User: What surface does this 66-residue minibinder cover on its target, a flowering-plant 2,3-diketo-5-methylthio-1-phosphopentane phosphatase?

Target: MSNNIVIIFDFDKTIIDCDSDNWLIDELGFTDLFNQLLPTMPWNSVMDKMMMEFHSNGVTIEEIEKVLQRIPIHHRIIPAIKSAHALGCDLRIVSDANMFYIETILKHLGISECFSEINSNPGYVNQEGRVRISPYHDFNKASHGCNNVCPPNMCKGLIIDKIKNTIYDGDNKRFIYLGDGAGDYCPSLRFKERDFVMPRKNFPVWDLICKDPSLVKAEIHGWCDGEELEQILIQLINKIIIEDNVQFIATDCKLQTLSIHVLESLPKALPVGP

Starting binder: MTVKEKIISLMRKYKNSGYVVDGKLKFSEIFSEKDYPAYDELKELLKEYFKEKGLDEDEELFVMDF

Here is the predicted structure of the unmutated complex.
């Protein structure tokens, strides 16, 4: 049975326990080349160039997939995602990785079906067997216009605004946002008091929020590892479900009272407790 | 790890933090304007880098030879 909870996950250092770009570069043995290229162009452009270098050096798609498939993930993350899905939550990913990494890893983990939508940098395998990566926001044509700590290729805050506008249901939706990086700060500012943000403690998003927590309207629940992520996430889901059921019961009692009032006599207004 | 290697490692953590311009690695002003979490760490590494190279600190924010 679906509910009105939308859960939006960052990917790197949130679902998986490392940065996927750095993992792939280092595990394939291309660290020195990457470090030389790193300061010469935007990160997203360096990664597309590294895909060309992998291909030119005979690294196959199968080899890339095998490296991605052994990426570290805390053992409680998959159960947490499966539990949230089974409880009827709408699960989404908003990530500065790319679609190729995310789809490859989620398929390997058997949790692709848990997510209704994935927003990330375009990524695919072309006809030559080469991964191609491009920016979510095409910074070669125009700035995305956000002046928070957002990289040129992606403002996650704008993606949150798009998601909220697409699934708007008269303020019935309750949001939970999970992330770790500086790029997760902007989206954390886009939620309301009835929503929740789960910044990873002692990661950049936590430090930015702690500078002035009053700028984040949503309720803040910091986490450290996948065990705590699961605990907090499930507690928040249950809290929201209980709150919504109490409101439903109170509304139903009010409607029944009004029906009796119309048919019989003027009723006394009665409070409905939690 | 050398100081340069530590700075590159920091750039791998904080993506799009700097670019080479005219043979100098220049870091984004965003690190200094919004109390960005890496600001103090980068600043200390740059001071160490300048000392190691025998160079005076650059008054431009977050600039080093690459």
């Amino acid at each position: 049975m679906s509910n009105n909870i939308v859960i939006i996950f960052d990917f790197d250092k949130t679902i998986i326990d490392c940065d996927s770009d750095n993992w792939l570069i280092d595990e394939l043995g291309f660290t020195d080349l990457f470090n030389q290229l790193l300061p010469t162009m935007p990160w997203n452009s360096v990664m597309d160039k590294m895909m060309m270098e992998f291909h030119s050096n005979g690294v196959t798609i199968e080899e890339i997939e095998k490296v991605l498939q052994r990426i570290p993930i805390h053992h409680r993350i998959i159960p947490a995602i499966k539990s949230a899905h089974a409880l009827g939550c709408d699960l989404r990913i908003v990530s500065d990785a790319n679609m190729f990494y995310i789809e490859t890893i989620l398929k390997h983990l058997g949790i692709s079906e848990c997510f209704s939508e994935i927003n990330s940098n375009p990524g695919y395998v072309n006809q030559e067997g080469r991964v191609r990566i491009s920016p979510y926001h095409d910074f070669n044509k125009a700035s995305h216009g956000c002046n928070n700590v957002c990289p040129p290729n992606m403002c996650k805050g704008l993606i949150i605004d798009k998601i909220k506008n697409t699934i708007y249901d008269g303020d019935n939706k309750r949001f939970i946002y999970l992330g770790d990086g500086a790029g997760d700060y902007c989206p954390s500012l886009r939620f309301k008091e009835r929503d929740f943000v789960m910044p990873r403690k002692n990661f950049p998003v936590w430090d930015l929020i702690c500078k002035d927590p009053s700028l984040v309207k949503a309720e803040i629940h910091g986490w450290c590892d996948g065990e705590e992520l699961e605990q907090i996430l499930i507690q928040l889901i249950n809290k929201i479900i209980i709150e919504d059921n109490v409101q439903f019961i109170a509304t139903d009692c009010k409607l029944q009272t009004l029906s009796i009032h119309v048919l019989e006599s003027l009723p006394k207004a009665l409070p409905v407790g939690p | 790890m050398t100081v340069k290697e530590k700075i590159i490692s920091l750039m791998r953590k904080y993506k799009n933090s700097g670019y080479v311009v005219d043979g100098k690695l220049k870091f984004s002003e965003i690190f200094s304007e919004k109390d960005y979490p890496a600001y103090d760490e980068l600043k200390e590494l740059l001071k160490e880098y300048f000392k190691e190279k025998g160079l005076d600190e650059d008054e431009e924010l977050f600039v080093m030879d690459f």

Reply: It covers an acidic patch around target Asp19, Asp21 and Asp26, a largely nonpolar stretch from Phe34 to Trp43, and a flank including Val149, Pro204 and Lys211. All structures and binding effects here are computed estimates, untested by experiment.

User: What does Arg12→Tyr do in the binder's first helix?

Reply: Predicted affinity decreases sharply. Arg12 forms a salt bridge with target Asp26, hydrogen-bonds to Asn22 and Asn35, and lies against Phe34 and Leu38. Tyrosine lacks that charge and flexibility, which may explain why the variant has no reliable placement.

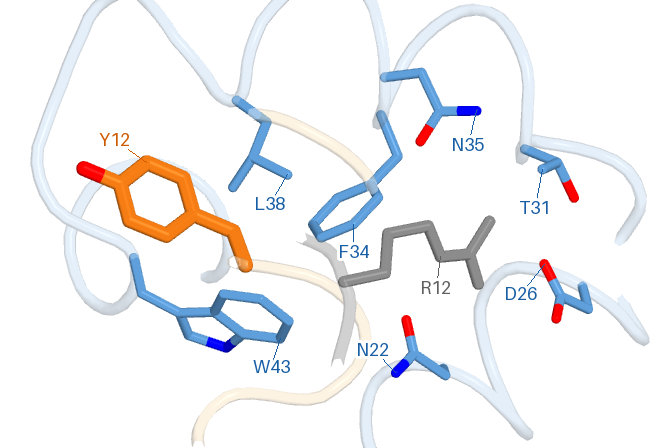
Arg12→Tyr, with the old side chain gray, the new one orange, and target residues including Asn22, Asp26 and Asn35 blue. These views use one predicted model apiece and draw its polar contacts as dashes; a bond that most other predictions lack is treated as absent in the text.

User: And Met11→Val/Arg12→His?

Reply: This pair is predicted to be strongly deleterious. No dependable binding mode emerges. Histidine probably cannot span the arginine's network, and valine may fall short of target Leu38 and Pro39, which Met11 touches.

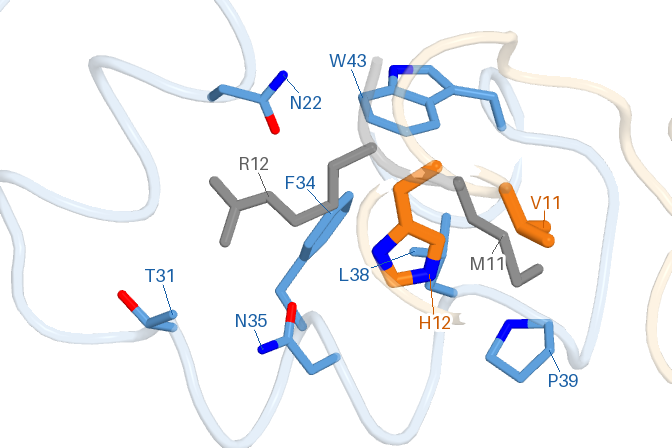
Met11→Val/Arg12→His overlaid on the earlier pose, near target Asn22, Leu38 and Pro39.

User: What about Arg12→Leu/Phe66→Gln?

Reply: It is expected to reduce affinity greatly. The binder's position becomes uncertain. Leucine cannot supply arginine's polar side-chain bonds, while glutamine removes a ring that rests on target Pro39.

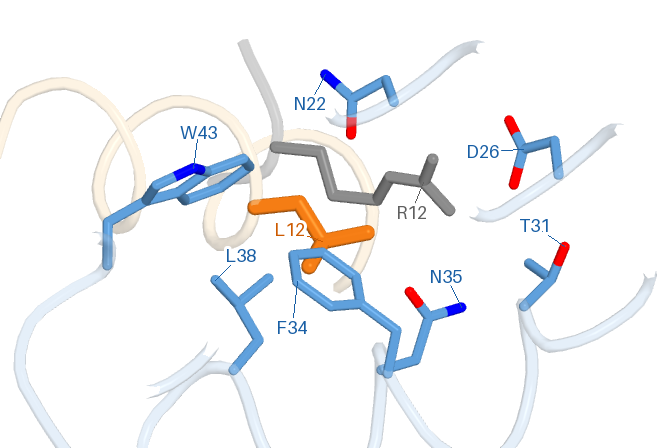
Arg12→Leu overlaid on the earlier pose, near target Asn22, Asp26 and Phe34.

User: How does Arg12→Leu/Lys13→Ala/Leu25→Asn fare?

Reply: Predicted affinity again decreases steeply, with no credible pose. Binder Lys13 and Leu25 only graze the target, so losing Arg12, common to every variant so far, is the likeliest cause.

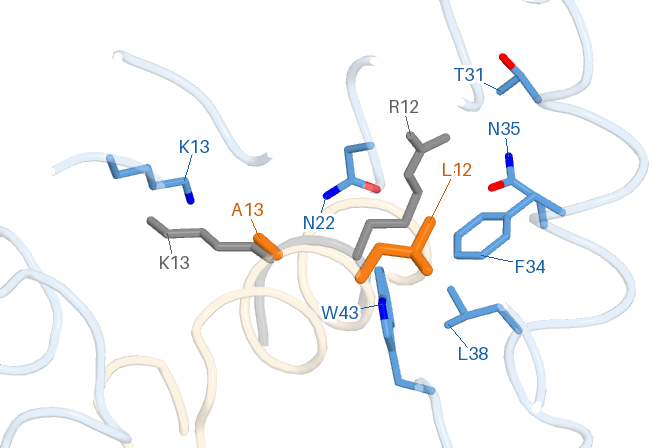
Arg12→Leu/Lys13→Ala overlaid on the earlier pose, near target Lys13, Asn22 and Asn35.

User: What happens with Tyr14→Val?

Reply: The mutation is predicted to be neutral, so the starting design remains the incumbent. Valine gives up the ring's contact with target Pro204, and binder Tyr19 leaves target Met41, apparently at little cost.

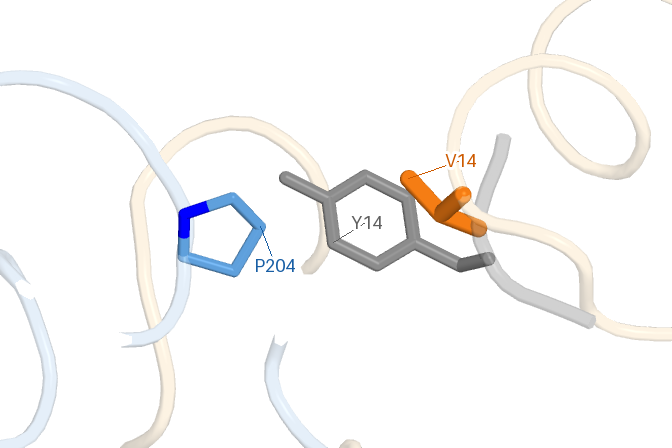
Tyr14→Val beside target Pro204.

User: And Lys34→Glu/Tyr36→Phe?

Reply: Predicted affinity is about unchanged, and the pair is not kept. Binder position 34 has no stable contact either way, while the ring at 36 trades packing against target Ala182 for a light touch on Val149.

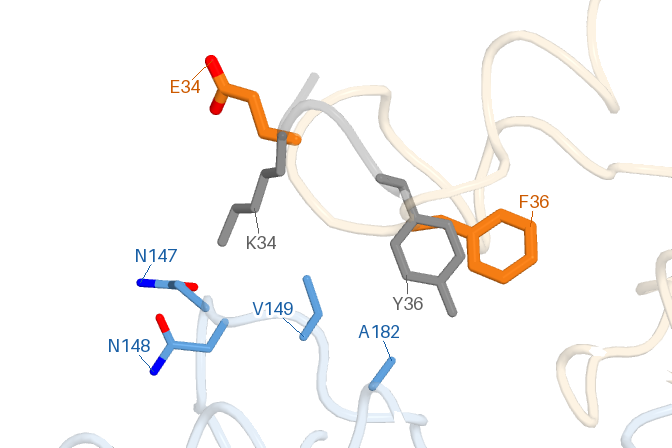
Lys34→Glu/Tyr36→Phe near target Val149 and Ala182.

User: What does Tyr14→Arg do?

Reply: Predicted affinity increases, making this the incumbent. Arginine still lies against target Pro204, and backbone hydrogen bonds appear from binder Lys13, Gly18 and Val20 to target Lys13, Met41 and Thr40, respectively. The gain may come from this closer seating of the neighboring backbone.

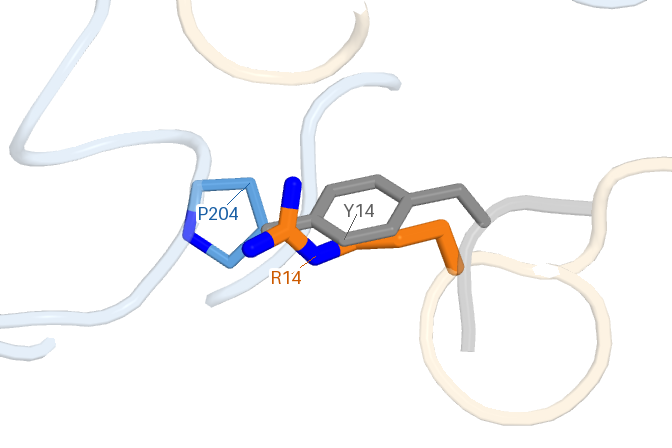
Tyr14→Arg beside target Pro204.

User: How about Asn16→Asp/Tyr19→Trp/Val20→Phe in the following loop?

Reply: The trio is expected to enhance affinity and is carried forward. Trp19 and Phe20 both form main-chain hydrogen bonds with target Pro39, replacing Val20's bond to Thr40. Phe20 also packs against that proline, a favorable partner for aromatic rings. Asp16, like the asparagine, only brushes target Leu38 and Trp43. No single mutation can be credited.

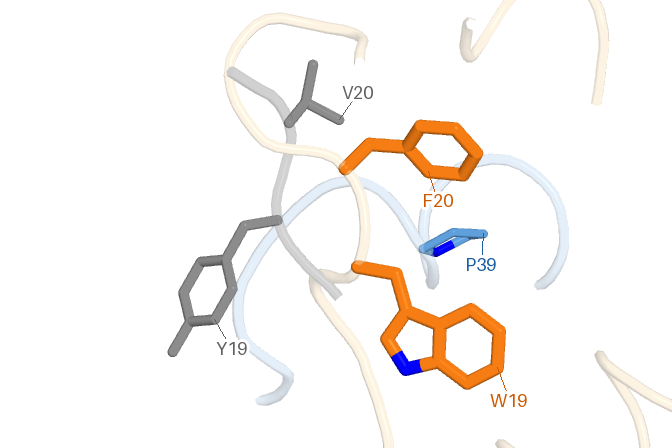
Tyr19→Trp/Val20→Phe at target Pro39, with the old binder overlaid on the new pose.

User: What about Asp16→Tyr/Phe66→Tyr?

Reply: Predicted affinity decreases drastically, and no trustworthy pose remains. Asp16 makes little contact, and Phe66, which meets target Pro39, gains only a hydroxyl, so the contacts do not explain so large a loss.

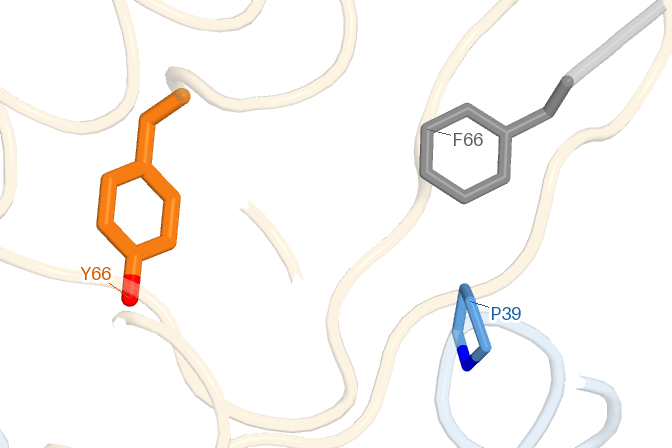
Phe66→Tyr overlaid on the earlier pose, beside target Pro39.

User: And Ile8→Gln/Arg14→Glu/Ser17→Asn?

Reply: Together they are predicted to be highly deleterious. Gln8 keeps target Asn35 but loses Pro39, and Glu14 hardly reaches Pro204. Asn17 retains serine's bonds to the target backbone at Met41 and Trp43, but binder Gly18 loses its own to Leu38 and Met41. Both poorer packing and a disturbed loop could contribute.

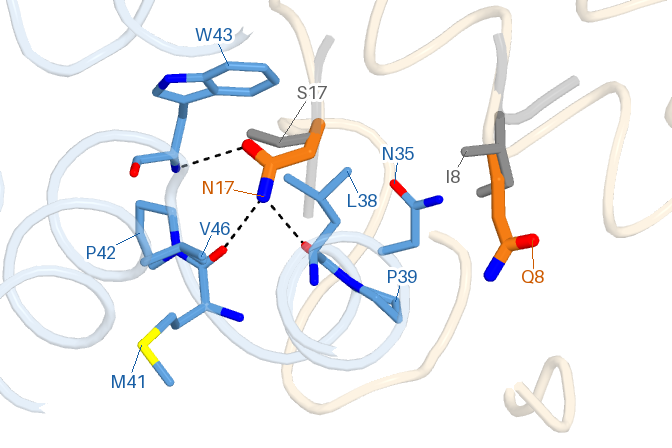
Ile8→Gln/Ser17→Asn near target Asn35, Pro39, Met41 and Trp43.

User: What comes of Ile8→Met/Arg12→Leu/Lys13→Leu?

Reply: A large decrease in predicted affinity follows, with no convincing placement. Arg12's polar network is again removed, though changing Ile8, which sits against target Asn35 and Pro39, or binder Lys13 may add to the damage.

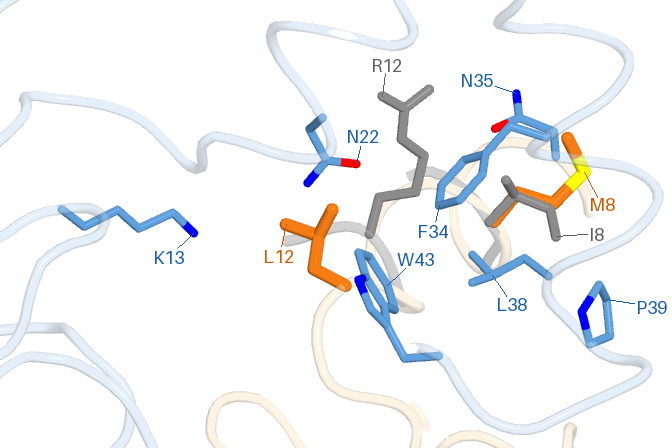
Ile8→Met/Arg12→Leu overlaid on the earlier pose, near target Asn22, Asn35 and Pro39.

User: What does Ile8→Ala do alone?

Reply: It is expected to reduce affinity substantially. Alanine still touches target Asn35 but, like glutamine, misses Pro39. This suggests that the position needs enough nonpolar bulk to bridge both.

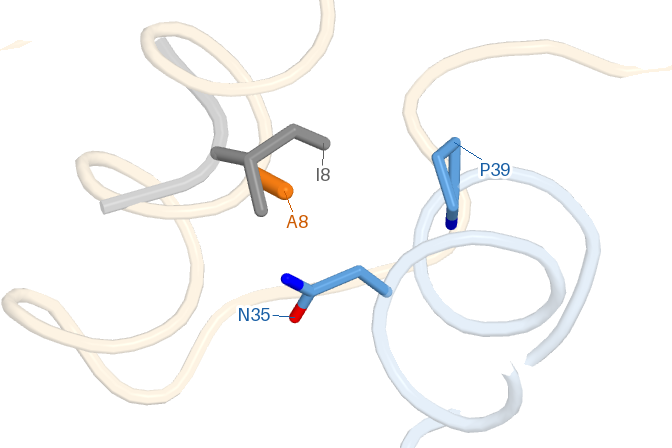
Ile8→Ala beside target Asn35 and Pro39.

User: And Phe20→His?

Reply: Predicted affinity decreases. The binder shifts, and His20 meets target Pro42, giving up both the packing and the backbone bond at Pro39. The smaller, more polar ring seems to hold the loop less well there.

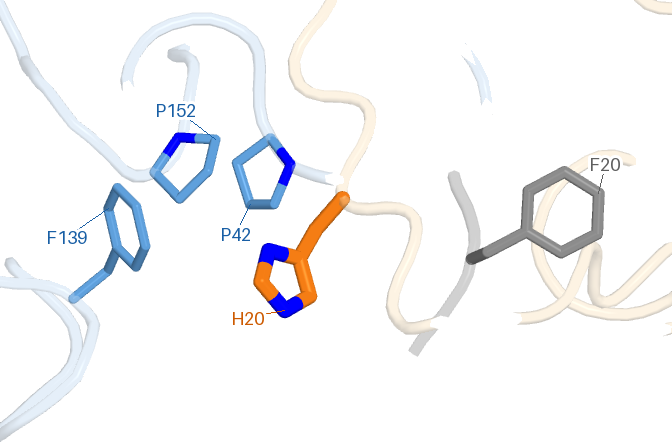
Phe20→His near target Pro42, Phe139 and Pro152, with the old binder overlaid on the new pose.

User: How does Arg14→Tyr/Phe50→Tyr fare?

Reply: The pair is predicted to be beneficial and becomes the incumbent. The restored Tyr14 contacts target Pro204 as arginine does, and position 50, in the binder's second helix, has no lasting target contact before or after. The contacts leave the gain unexplained. Given the earlier preference for arginine, either Tyr50 or the altered loop context may matter.

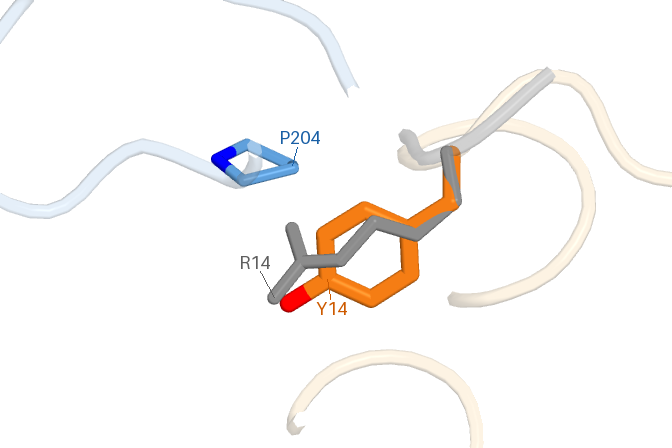
Arg14→Tyr beside target Pro204.

User: What about Asp35→Asn?

Reply: The predicted effect is neutral, and Asp35 stays. Its salt bridge and backbone hydrogen bond to target Lys211 disappear, while binder Pro37 gains contact with target Leu208. That may compensate, or the charge pair may be worth little.

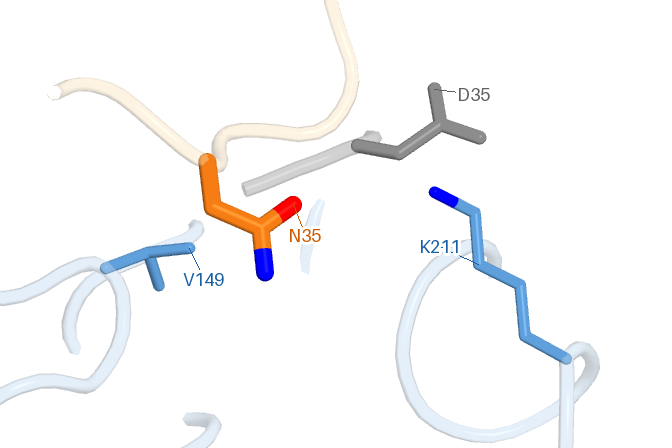
Asp35→Asn near target Val149 and Lys211, with the old binder overlaid on the new pose.

User: And Asp16→Tyr by itself?

Reply: This mutation is expected to reduce affinity. Position 16 still only skims the target, but binder Ser17 loses its packing against Leu38 and Trp43 and its bond to the Met41 backbone. New contacts from binder Trp19 to target Thr40, Met41 and Pro42 apparently do not make up for that, suggesting that position 16 acts through loop shape.

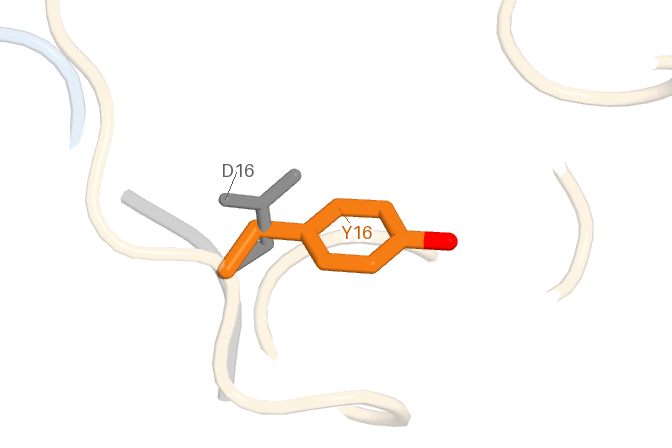
Asp16→Tyr, with no target residue near enough to draw.

User: What happens with Asp16→Phe/Lys34→Leu/Tyr36→Ile?

Reply: The variant is predicted to be deleterious. The binder moves, with Leu34 taking over Tyr36's contacts at target Val149 and Leu208, and Ile36 meeting Pro204, Asp207, Leu208 and Lys211. However, binder Ser17 again loses its hold on target Leu38 and Met41, which may outweigh the added packing.

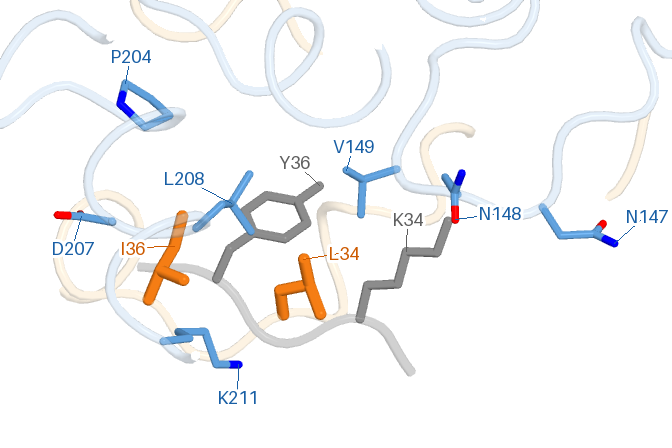
Lys34→Leu/Tyr36→Ile near target Val149, Pro204, Leu208 and Lys211.

User: What does Phe20→His do in the present incumbent?

Reply: Predicted affinity decreases sharply. His20 leaves target Pro39 to touch Thr40 and hydrogen-bond to its backbone, while binder Arg12 loses its bond to the backbone of target Asn22. Both His20 variants share these losses, so their new contacts seem poor substitutes.

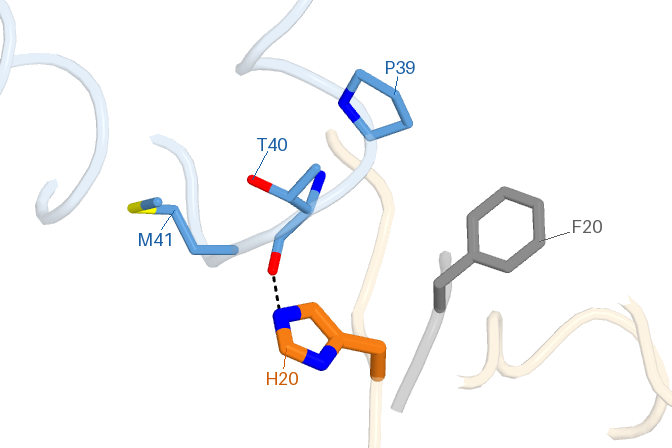
Phe20→His near target Pro39, Thr40 and Met41.

User: Which design is best overall?

Reply: It carries Asn16→Asp/Tyr19→Trp/Val20→Phe/Phe50→Tyr, with position 14 back at tyrosine. Its predicted affinity is far above the starting design's, and its interface is modeled with confidence.

Best binder: MTVKEKIISLMRKYKDSGWFVDGKLKFSEIFSEKDYPAYDELKELLKEYYKEKGLDEDEELFVMDF

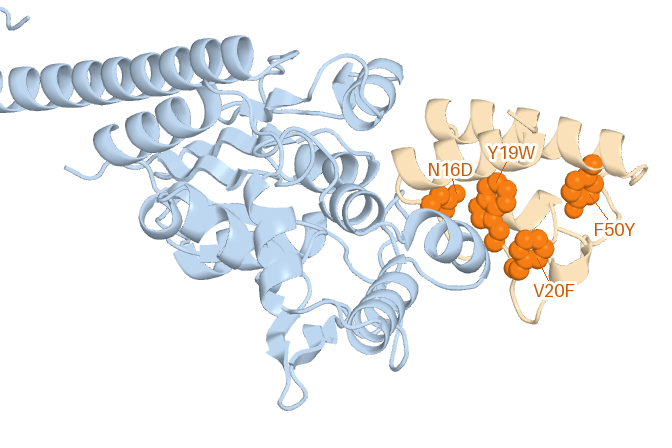
The whole complex, with the target pale blue, the binder pale orange and side chains that differ from the start as orange spheres.

User: What does this target want from a binder?

Reply: The predictions favor a first helix with arginine at 12, reaching target Asn22, Asp26 and Asn35, and a sizable nonpolar residue such as isoleucine at 8, reaching Pro39. Binder Met11 and Phe66 also surround that proline, and Lys15 pairs with target Asp12, Asp19 and Asp21, though no variant isolates their contributions.

In the binder's loop, they favor phenylalanine at 20 against target Pro39, with Ser17, Gly18 and Trp19 bonding to the target backbone. Position 14 accepts tyrosine or arginine depending on context, and positions 34 to 36 tolerate some change. The mutations to avoid are replacing Arg12, shrinking Ile8, putting histidine at 20, and adding an aromatic ring at 16, which appears to unseat the loop.